# Shaping a minibinder to a surface of serines, glycines and aromatics

How can a helix grip a surface that is flat and nonpolar in one place and crowded with hydroxyl groups in the next? Glycines let a partner come close, while serines, once covered, need hydrogen bonds to replace the water they lose. This site on 2'-deoxynucleoside 5'-phosphate N-hydrolase 1, from a Patescibacteria bacterium, has both, with aromatic and charged residues nearby.

Target sequence: MKIFVTHSSDIDVKTDLYDPIRNSDFNAQHEIKLPQEFGKETITKEMIQSQDLIIAESSMPSTGSGIELGWADMYGVPIVNIYKKGSKSSSSMRYVTDVHIEYIDTEDMITKLRDYINNHIIM

Starting minibinder, 89 residues: SVEERLRELLDAALTDGAAAQAVAIMWARAVGDPAYEFTEEEARRVDSFLDFIDRRRRFGEGSDADFERAYAEVRPILVRAYAQWEAER

A model of the two together, with the target as the first chain:
């Protein structure tokens, strides 16, 4: 699957999001786009439209991720919301998805992402 | 009214990142939908307004009077987009 990961652009997510995904056992089985992995990149609505799944990390909501989510919703690209327990989860996520996954730490996040992806590969 | 609910969301967006995200979701969905044509000029005006909202929220830039003037420039555009988005939900 082609998977795009959205998050706040104002946070260094390398340790807590990118590295765990790249080290996961599902990383090599999918084309996972991590938009800030190799520096700033302009994200277009055509890029979002081409994805099979959006993983939205919403522990710190932002206007930039909101644009990408609005495009995904318009194009009918499935969105899964993930957020850390204790964060102020964005209530706006209910406008774009019914799938909301709370995680307690990085290991739990990867476990829950793997389980979700494996159960929805044959959609 | 539709505009009253939009104004409440915009007021919240000046201090709350989740509300600001909701505004961005609403607009991105409207401008991405081929059934609802917005002109390039309308899109530029709303993009400028969203940037103003974001800078006001993050950095305190501008005044309440500046906000009202900026909103007046995009009011019919945003009311139309918000009404459509709200009706779909």
């Amino acid at each position: 699957m082609k998977i795009f990961v959205t998050h706040s652009s104002d946070i260094d997510v390398k340790t807590d999001l990118y590295d765990p995904i790249r080290n996961s056992d599902f990383n090599a089985q999918h084309e996972i786009k991590l938009p800030q992995e190799f520096g700033k990149e302009t994200i277009t609505k055509e890029m979002i439209q081409s994805q099979d799944l959006i993983i939205a990390e919403s522990s710190m909501p932002s206007t930039g991720s909101g644009i990408e989510l609005g495009w995904a919703d318009m194009y009918g690209v499935p969105i899964v919301n993930i957020y850390k327990k204790g964060s102020k989860s964005s209530s706006s996520m209910r406008y774009v998805t019914d799938v909301h996954i709370e995680y307690i730490d990085t290991e739990d996040m990867i476990t829950k992402l793997r389980d979700y992806i494996n159960n929805h590969i044959i959609m | 009214s539709v505009e009253e609910r939009l104004r409440e969301l915009l007021d919240a967006a000046l201090t709350d990142g989740a509300a600001a995200q909701a505004v961005a979701i609403m607009w991105a969905r409207a401008v991405g939908d081929p059934a609802y044509e917005f002109t390039e000029e309308e899109a530029r005006r709303v993009d400028s307004f969203l940037d103003f909202i974001d800078r006001r929220r993050r950095f305190g830039e501008g005044s309440d009077a500046d906000f009202e003037r900026a909103y007046a420039e995009v009011r019919p555009i945003l009311v139309r987009a918000y009404a459509q988005w709200e009706a779909e939900r």

However plausible they look, all structures and binding effects here are computed, not measured.

Binder helix 2 makes most of the starting contacts, lying along the target helix that runs through Gly66, Ile67, Gly70 and Trp71. Each candidate is made from, and compared with, the best design so far, called the reference. Mutations always refer to the binder.

## 1. Arg89Ala

Under Arg89Ala, predicted affinity for the target holds steady. This arginine ends the binder chain and only grazes target Tyr95, and alanine makes no lasting contact. The long, charged side chain seems to contribute little. The starting design remains the reference.

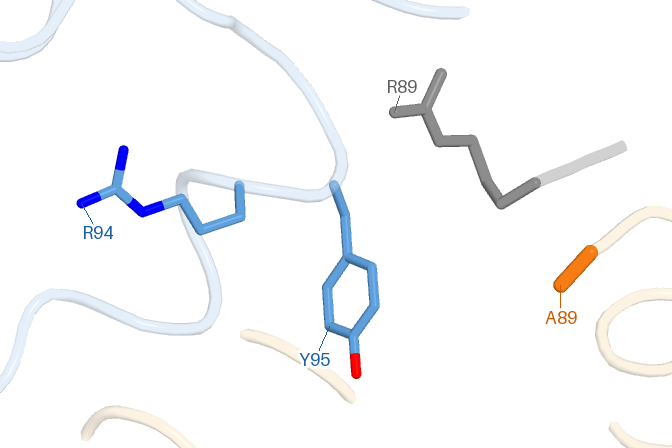
Arg89Ala near target Arg94 and Tyr95, with the old side chain gray, the new one orange and target residues blue. Each close-up shows one of several predicted models, with close polar atoms joined by dashes; only those that persist from model to model count as bonds in the text.

## 2. Gln21Lys

The predicted effect of Gln21Lys on binding is a loss. In helix 2, Gln21 rests against target Pro61, Ser62 and Gly66 and hydrogen-bonds to Ser65, Ser90 and Ser92. The lysine candidate cannot be placed reliably and is dropped. An amide both donates and accepts hydrogen bonds, whereas charged lysine only donates, which may suit these serines poorly.

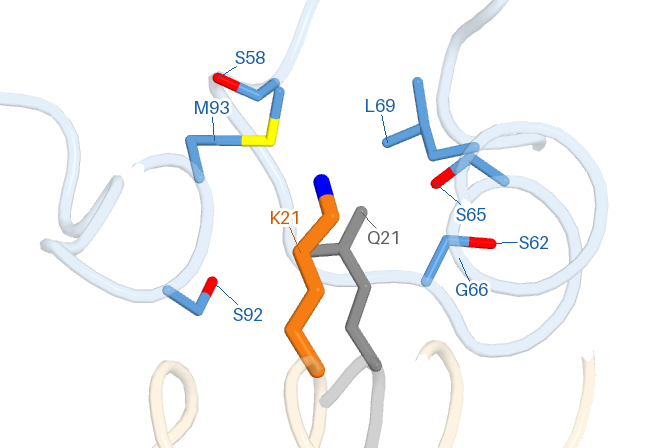
Gln21Lys among target Ser62, Ser65, Gly66 and Ser92.

## 3. Arg58Lys

As a variant of the reference, Arg58Lys is expected to bind equally well. Lysine preserves the salt bridge from helix 3 to target Asp10 and also packs against that residue, so either positive group appears adequate. Arg58 stays.

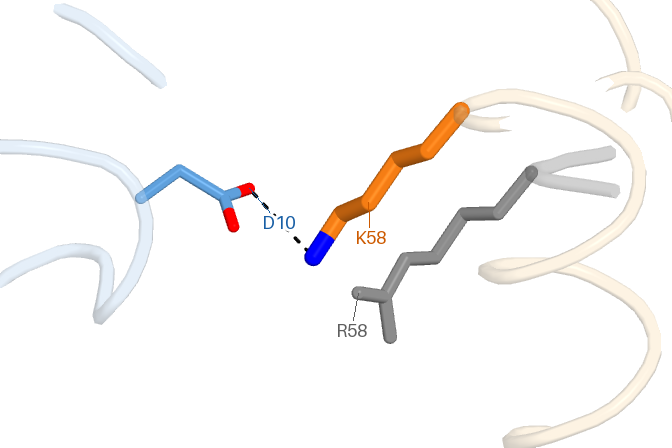
Arg58Lys beside target Asp10.

## 4. Gln21Glu

Gln21Glu is predicted to strengthen binding. Glutamate keeps the hydrogen bonds to target Ser65, Ser90 and Ser92 and adds one to the backbone of Ser62, though it no longer packs against Gly66. A carboxylate with glutamine's reach is a natural acceptor for hydroxyls and backbone NH groups, and the added bond may explain the gain. This candidate becomes the reference.

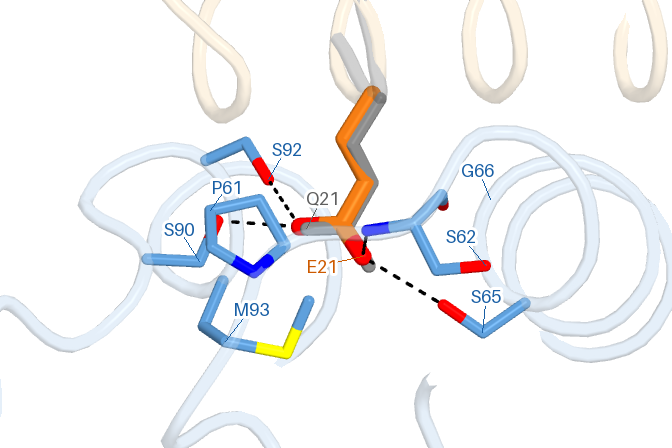
Gln21Glu with target Ser62, Ser65, Ser90 and Ser92.

## 5. Glu21Leu + Ala24Ile + Leu50Asp

Under Glu21Leu + Ala24Ile + Leu50Asp, predicted affinity falls sharply. No dependable model of the complex emerges. Leucine cannot make Glu21's side-chain hydrogen bonds, isoleucine adds bulk where Ala24 meets target Thr63, Gly66 and Ile67, and aspartate puts a charge where Leu50 of helix 3 brushes Ile67. Any of these could hurt, and none is kept.

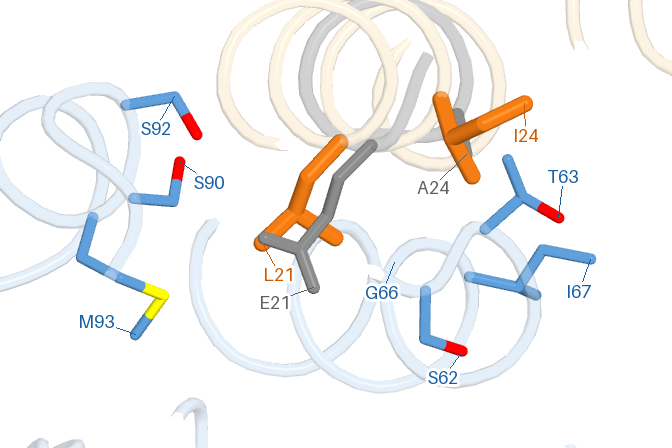
Glu21Leu and Ala24Ile near target Ser62, Thr63, Gly66 and Ile67.

## 6. Glu21Ile

The computed verdict on Glu21Ile is a large loss of binding. The binder's position is again uncertain, this time after a single mutation. A branched hydrocarbon would cover the target's serines without satisfying their hydroxyls, a likely penalty. Glu21 stays.

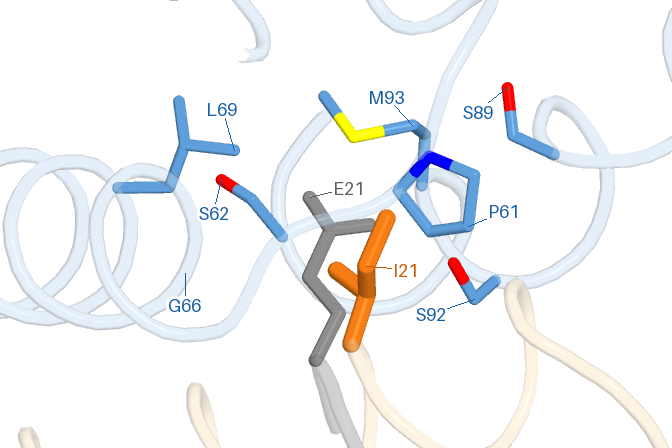
Glu21Ile near target Pro61, Ser62 and Ser92.

## 7. Ala28Met

Ala28Met is predicted to make a far weaker binder than the reference. The methyl group of Ala28, in helix 2, nestles against target Ile67, Gly70 and Trp71. Methionine yields no trustworthy arrangement, probably because the helices approach too closely to admit it. The mutation is discarded.

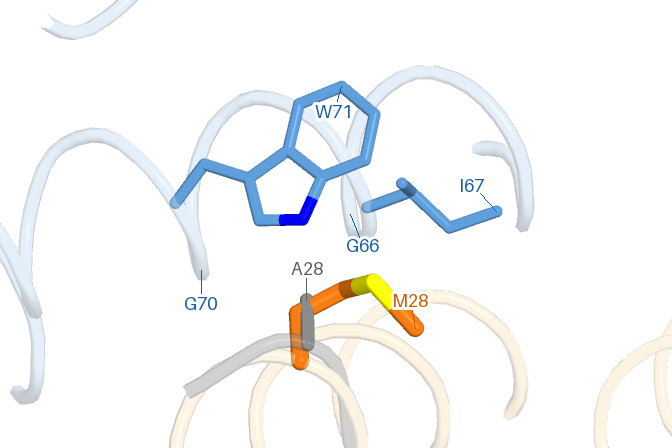
Ala28Met facing target Ile67, Gly70 and Trp71.

## 8. Glu21Thr

What Glu21Thr does to modelled binding is weaken it greatly. The complex is too uncertain for its contacts to be read. Threonine can hydrogen-bond, but is probably too short to span the target serines that glutamate reaches. Polarity alone seems insufficient, and the reference stands.

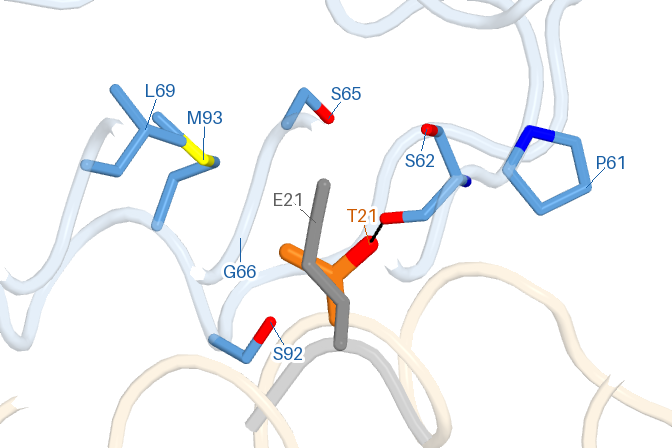
Glu21Thr near target Ser62, Ser65 and Ser92.

## 9. Val31Asp

Under Val31Asp, predicted affinity rises greatly. Late in helix 2, valine makes only glancing contact with target Lys45 and Trp71. Aspartate forms a salt bridge with Lys45 and a hydrogen bond with Trp71, while its backbone also bonds to Lys45. A carboxylate complements both an ammonium group and an indole NH, plausibly turning an idle position into an anchor. This is the new reference.

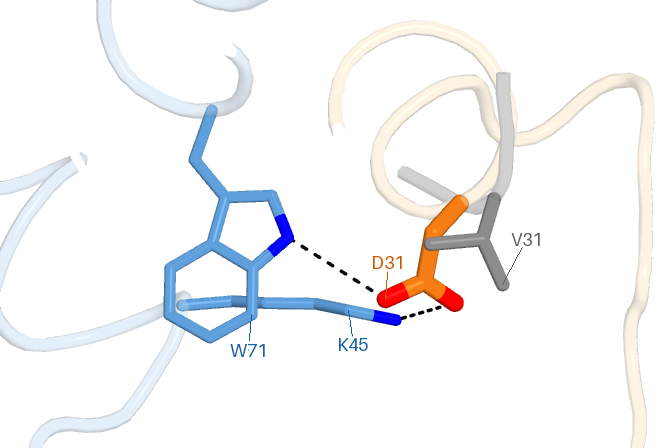
Val31Asp with target Lys45 and Trp71.

## 10. Ala28Gly

The binding prediction for Ala28Gly is a large loss. No convincing placement is found. Glycine removes the methyl that meets target Ile67, Gly70 and Trp71, and it also makes a helix less stable. In this setting, lost packing or added flexibility could be responsible. The reference keeps Ala28.

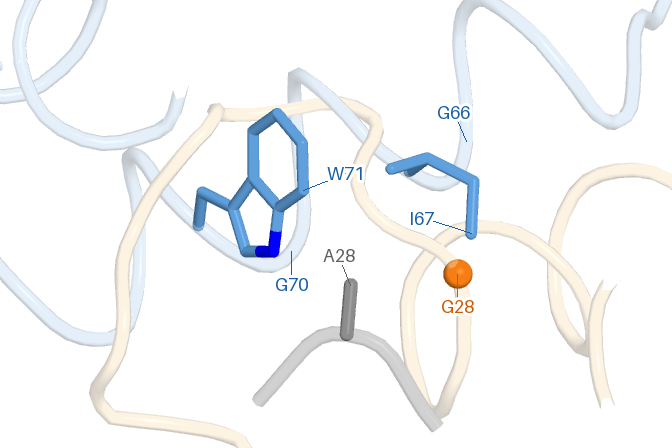
Ala28Gly, overlaid on the earlier design's pose, facing target Ile67, Gly70 and Trp71.

## 11. Ile25Met

As a variant of the reference, Ile25Met is a comparable binder by prediction. In helix 2, Ile25 touches target Gly66, Ser92 and Val96, and methionine extends this to Leu69 and Met93. Elsewhere, binder Arg89 gains a salt bridge to target Asp73, while binder Glu21 loses its bond to target Ser65. Wider contact brings no net benefit, so Ile25 stays.

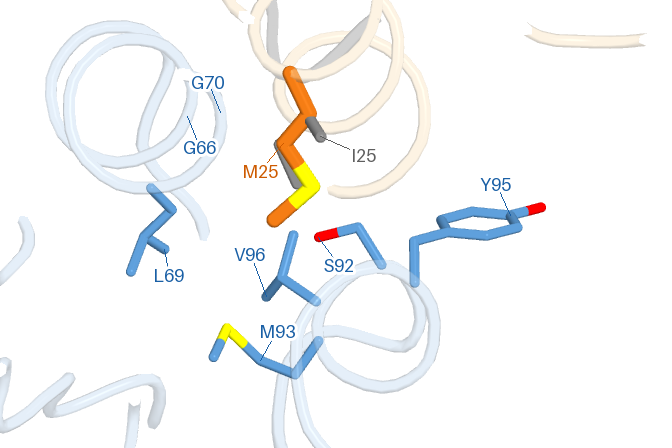
Ile25Met among target Gly66, Leu69, Met93 and Val96.

## 12. Glu21Arg

Glu21Arg is computed to weaken binding severely. Arginine still hydrogen-bonds to target Ser92, but trades the bonds to Ser62, Ser65 and Ser90 for ones to the target backbone at Ser58 and Ser89. As with lysine, a long, positive donor seems mismatched to this site, even though it finds other partners. It is not adopted.

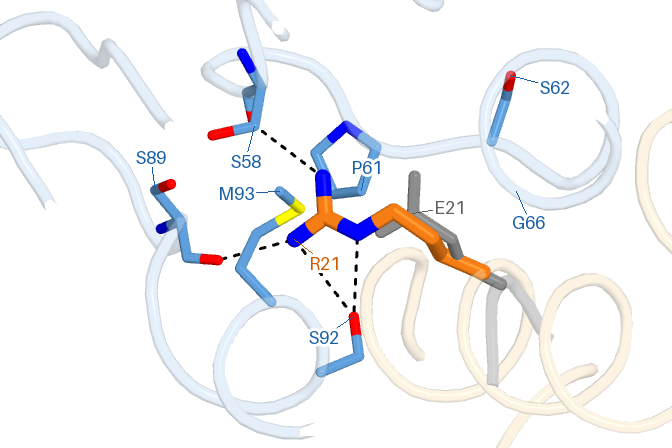
Glu21Arg near target Ser58, Pro61, Ser89 and Ser92.

## 13. Glu21Gln

Under Glu21Gln, expected affinity stays about level. Glutamine now makes all of glutamate's hydrogen bonds, including the one to the target's Ser62 backbone that it lacked at the start. This tempers the lesson of candidate 4: with Asp31 in the binder, reach and hydrogen bonding appear to matter more than negative charge. Glu21 is retained.

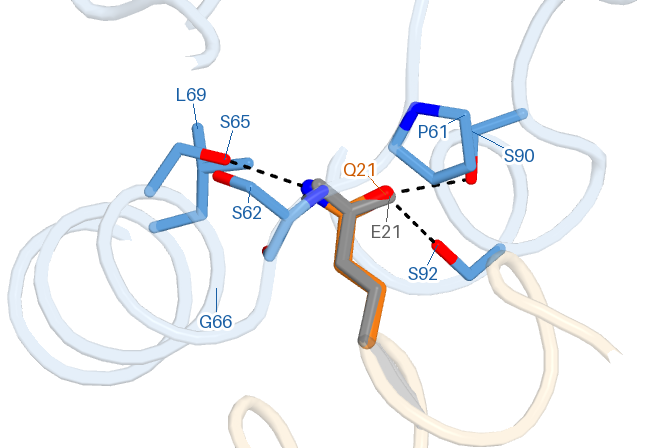
Glu21Gln with target Ser62, Ser65, Ser90 and Ser92.

## 14. Ile25Val

The predicted result of Ile25Val is essentially unchanged binding. The shorter valine keeps contact with target Gly66 but lets go of Ser92 and Val96. Taken with methionine, this suggests some latitude in size among nonpolar side chains here. The reference is unchanged.

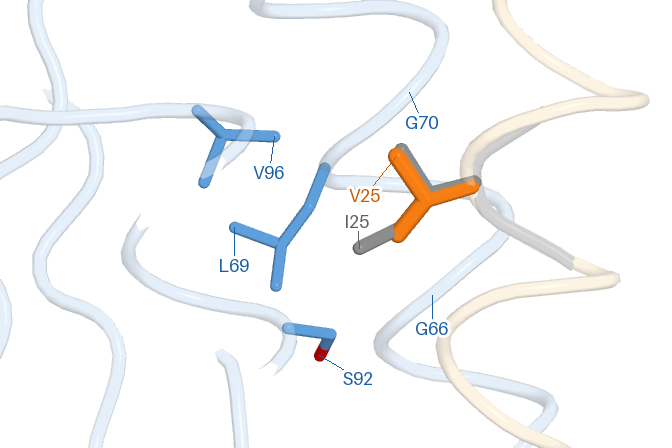
Ile25Val near target Gly66, Ser92 and Val96.

## 15. Arg89Thr

Arg89Thr is modelled as binding about as well as the reference. Arginine now packs against target Tyr95, and threonine gives that up without finding a stable partner. As with alanine, the terminal side chain looks dispensable. Arg89 remains.

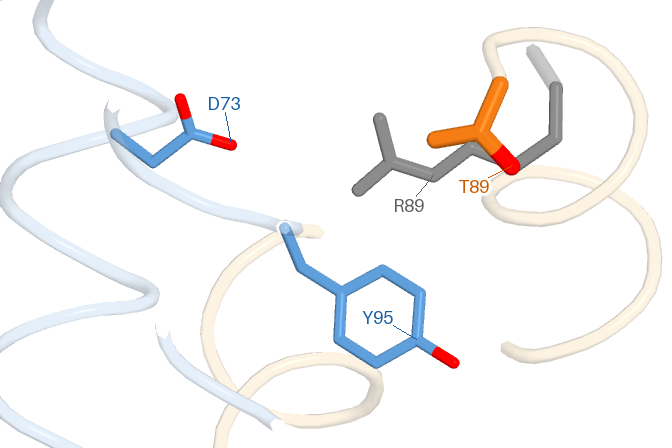
Arg89Thr near target Asp73 and Tyr95.

## 16. Ala20Leu + Ala28Gly + Gly32Ala

Together, Ala20Leu + Ala28Gly + Gly32Ala are predicted to strengthen binding. Along helix 2, Leu20 packs against target Thr63 and Ala32 against target Trp71, Met74 and Tyr75, where their predecessors hardly made contact. Gly28 largely gives up alanine's packing. Binder Trp27 and Leu50 now meet target Ile67, while hydrogen bonds from binder Glu21 to target Ser65 and binder Asp54 to target Thr63 disappear.

Ala28Gly alone was strongly unfavorable in the predictions, so context matters. Perhaps the new packing compensates, or removing the glycine at 32 offsets adding one at 28. No single mutation can take the credit, and all three enter the reference.

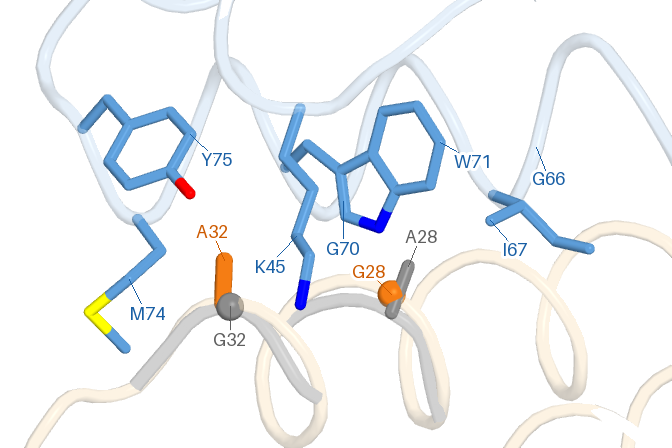
Gly32Ala and Ala28Gly facing target Gly70, Trp71, Met74 and Tyr75.

## 17. Asp54Glu

Under Asp54Glu, computed affinity barely moves. Asp54, in helix 3, now only skims target Thr63, and the longer glutamate restores a hydrogen bond to it. That bond may do little more than replace one to water. Asp54 stays.

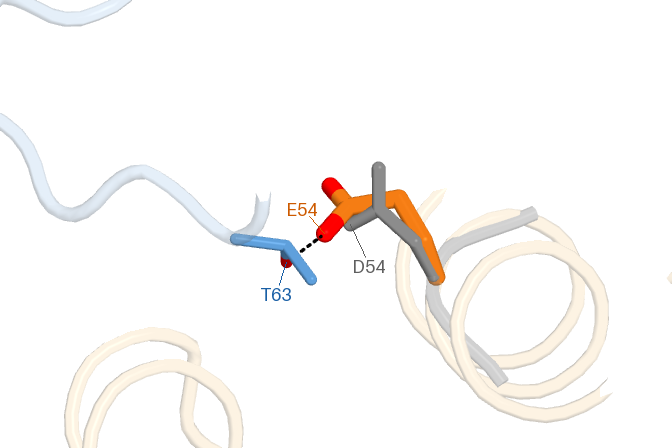
Asp54Glu beside target Thr63.

## 18. Gly28His + Asp31Gly + Asp47Asn

The forecast for Gly28His + Asp31Gly + Asp47Asn is a large loss of binding. Gly31 keeps the backbone bond to target Lys45 but forfeits the salt bridge and the bond to Trp71. His28 presses against target Ile67, while binder Ala24 and Trp27 lose contact with it. In helix 3, Asn47 loses aspartate's faint touch on the same residue. A missing anchor and crowding at 28 would both fit earlier results, but cannot be separated here. The candidate is dropped.

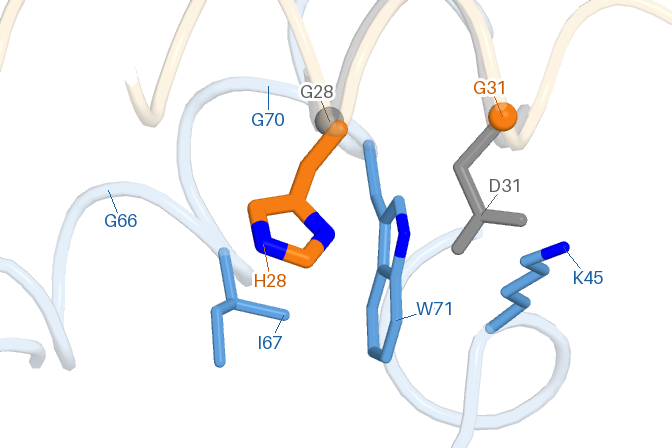
Gly28His and Asp31Gly near target Lys45, Ile67 and Trp71.

## The resulting design

The best design overall is candidate 16, carrying Ala20Leu + Gln21Glu + Ala28Gly + Val31Asp + Gly32Ala. It is predicted to bind far better than the start, with a confidently modelled interface.

Final sequence: SVEERLRELLDAALTDGAALEAVAIMWGRADADPAYEFTEEEARRVDSFLDFIDRRRRFGEGSDADFERAYAEVRPILVRAYAQWEAER

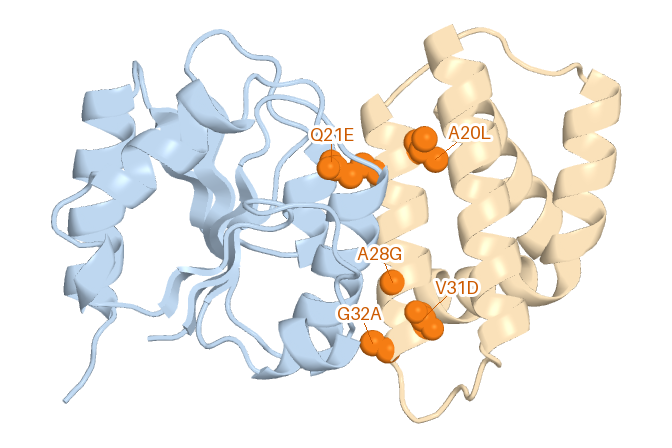
The final complex, with the target pale blue, the binder pale orange and side chains that differ from the start as orange spheres.

## What this target wants

The predictions favor a helix with two polar anchors and close packing between them. Binder position 21 needs glutamate or glutamine to reach the target's serine cluster. Position 31 favors aspartate against target Lys45 and Trp71, the clearest gain from one mutation.

Between them, the best design has a small alanine at 24 and a nonpolar residue at 25, where isoleucine, methionine and valine perform alike. Position 28 favors alanine, or glycine when accompanied by Leu20 and Ala32, which pack against target Thr63 and the Trp71, Met74 and Tyr75 patch. Binder Arg29 and Arg58 keep salt bridges to target Asp73 and Asp10, though their necessity is untested. The substitutions tried at binder positions 54, 58 and 89 make little difference.

The predictions argue against positive, nonpolar or short side chains at 21, bulk or an uncompensated glycine at 28, and giving up the carboxylate at 31.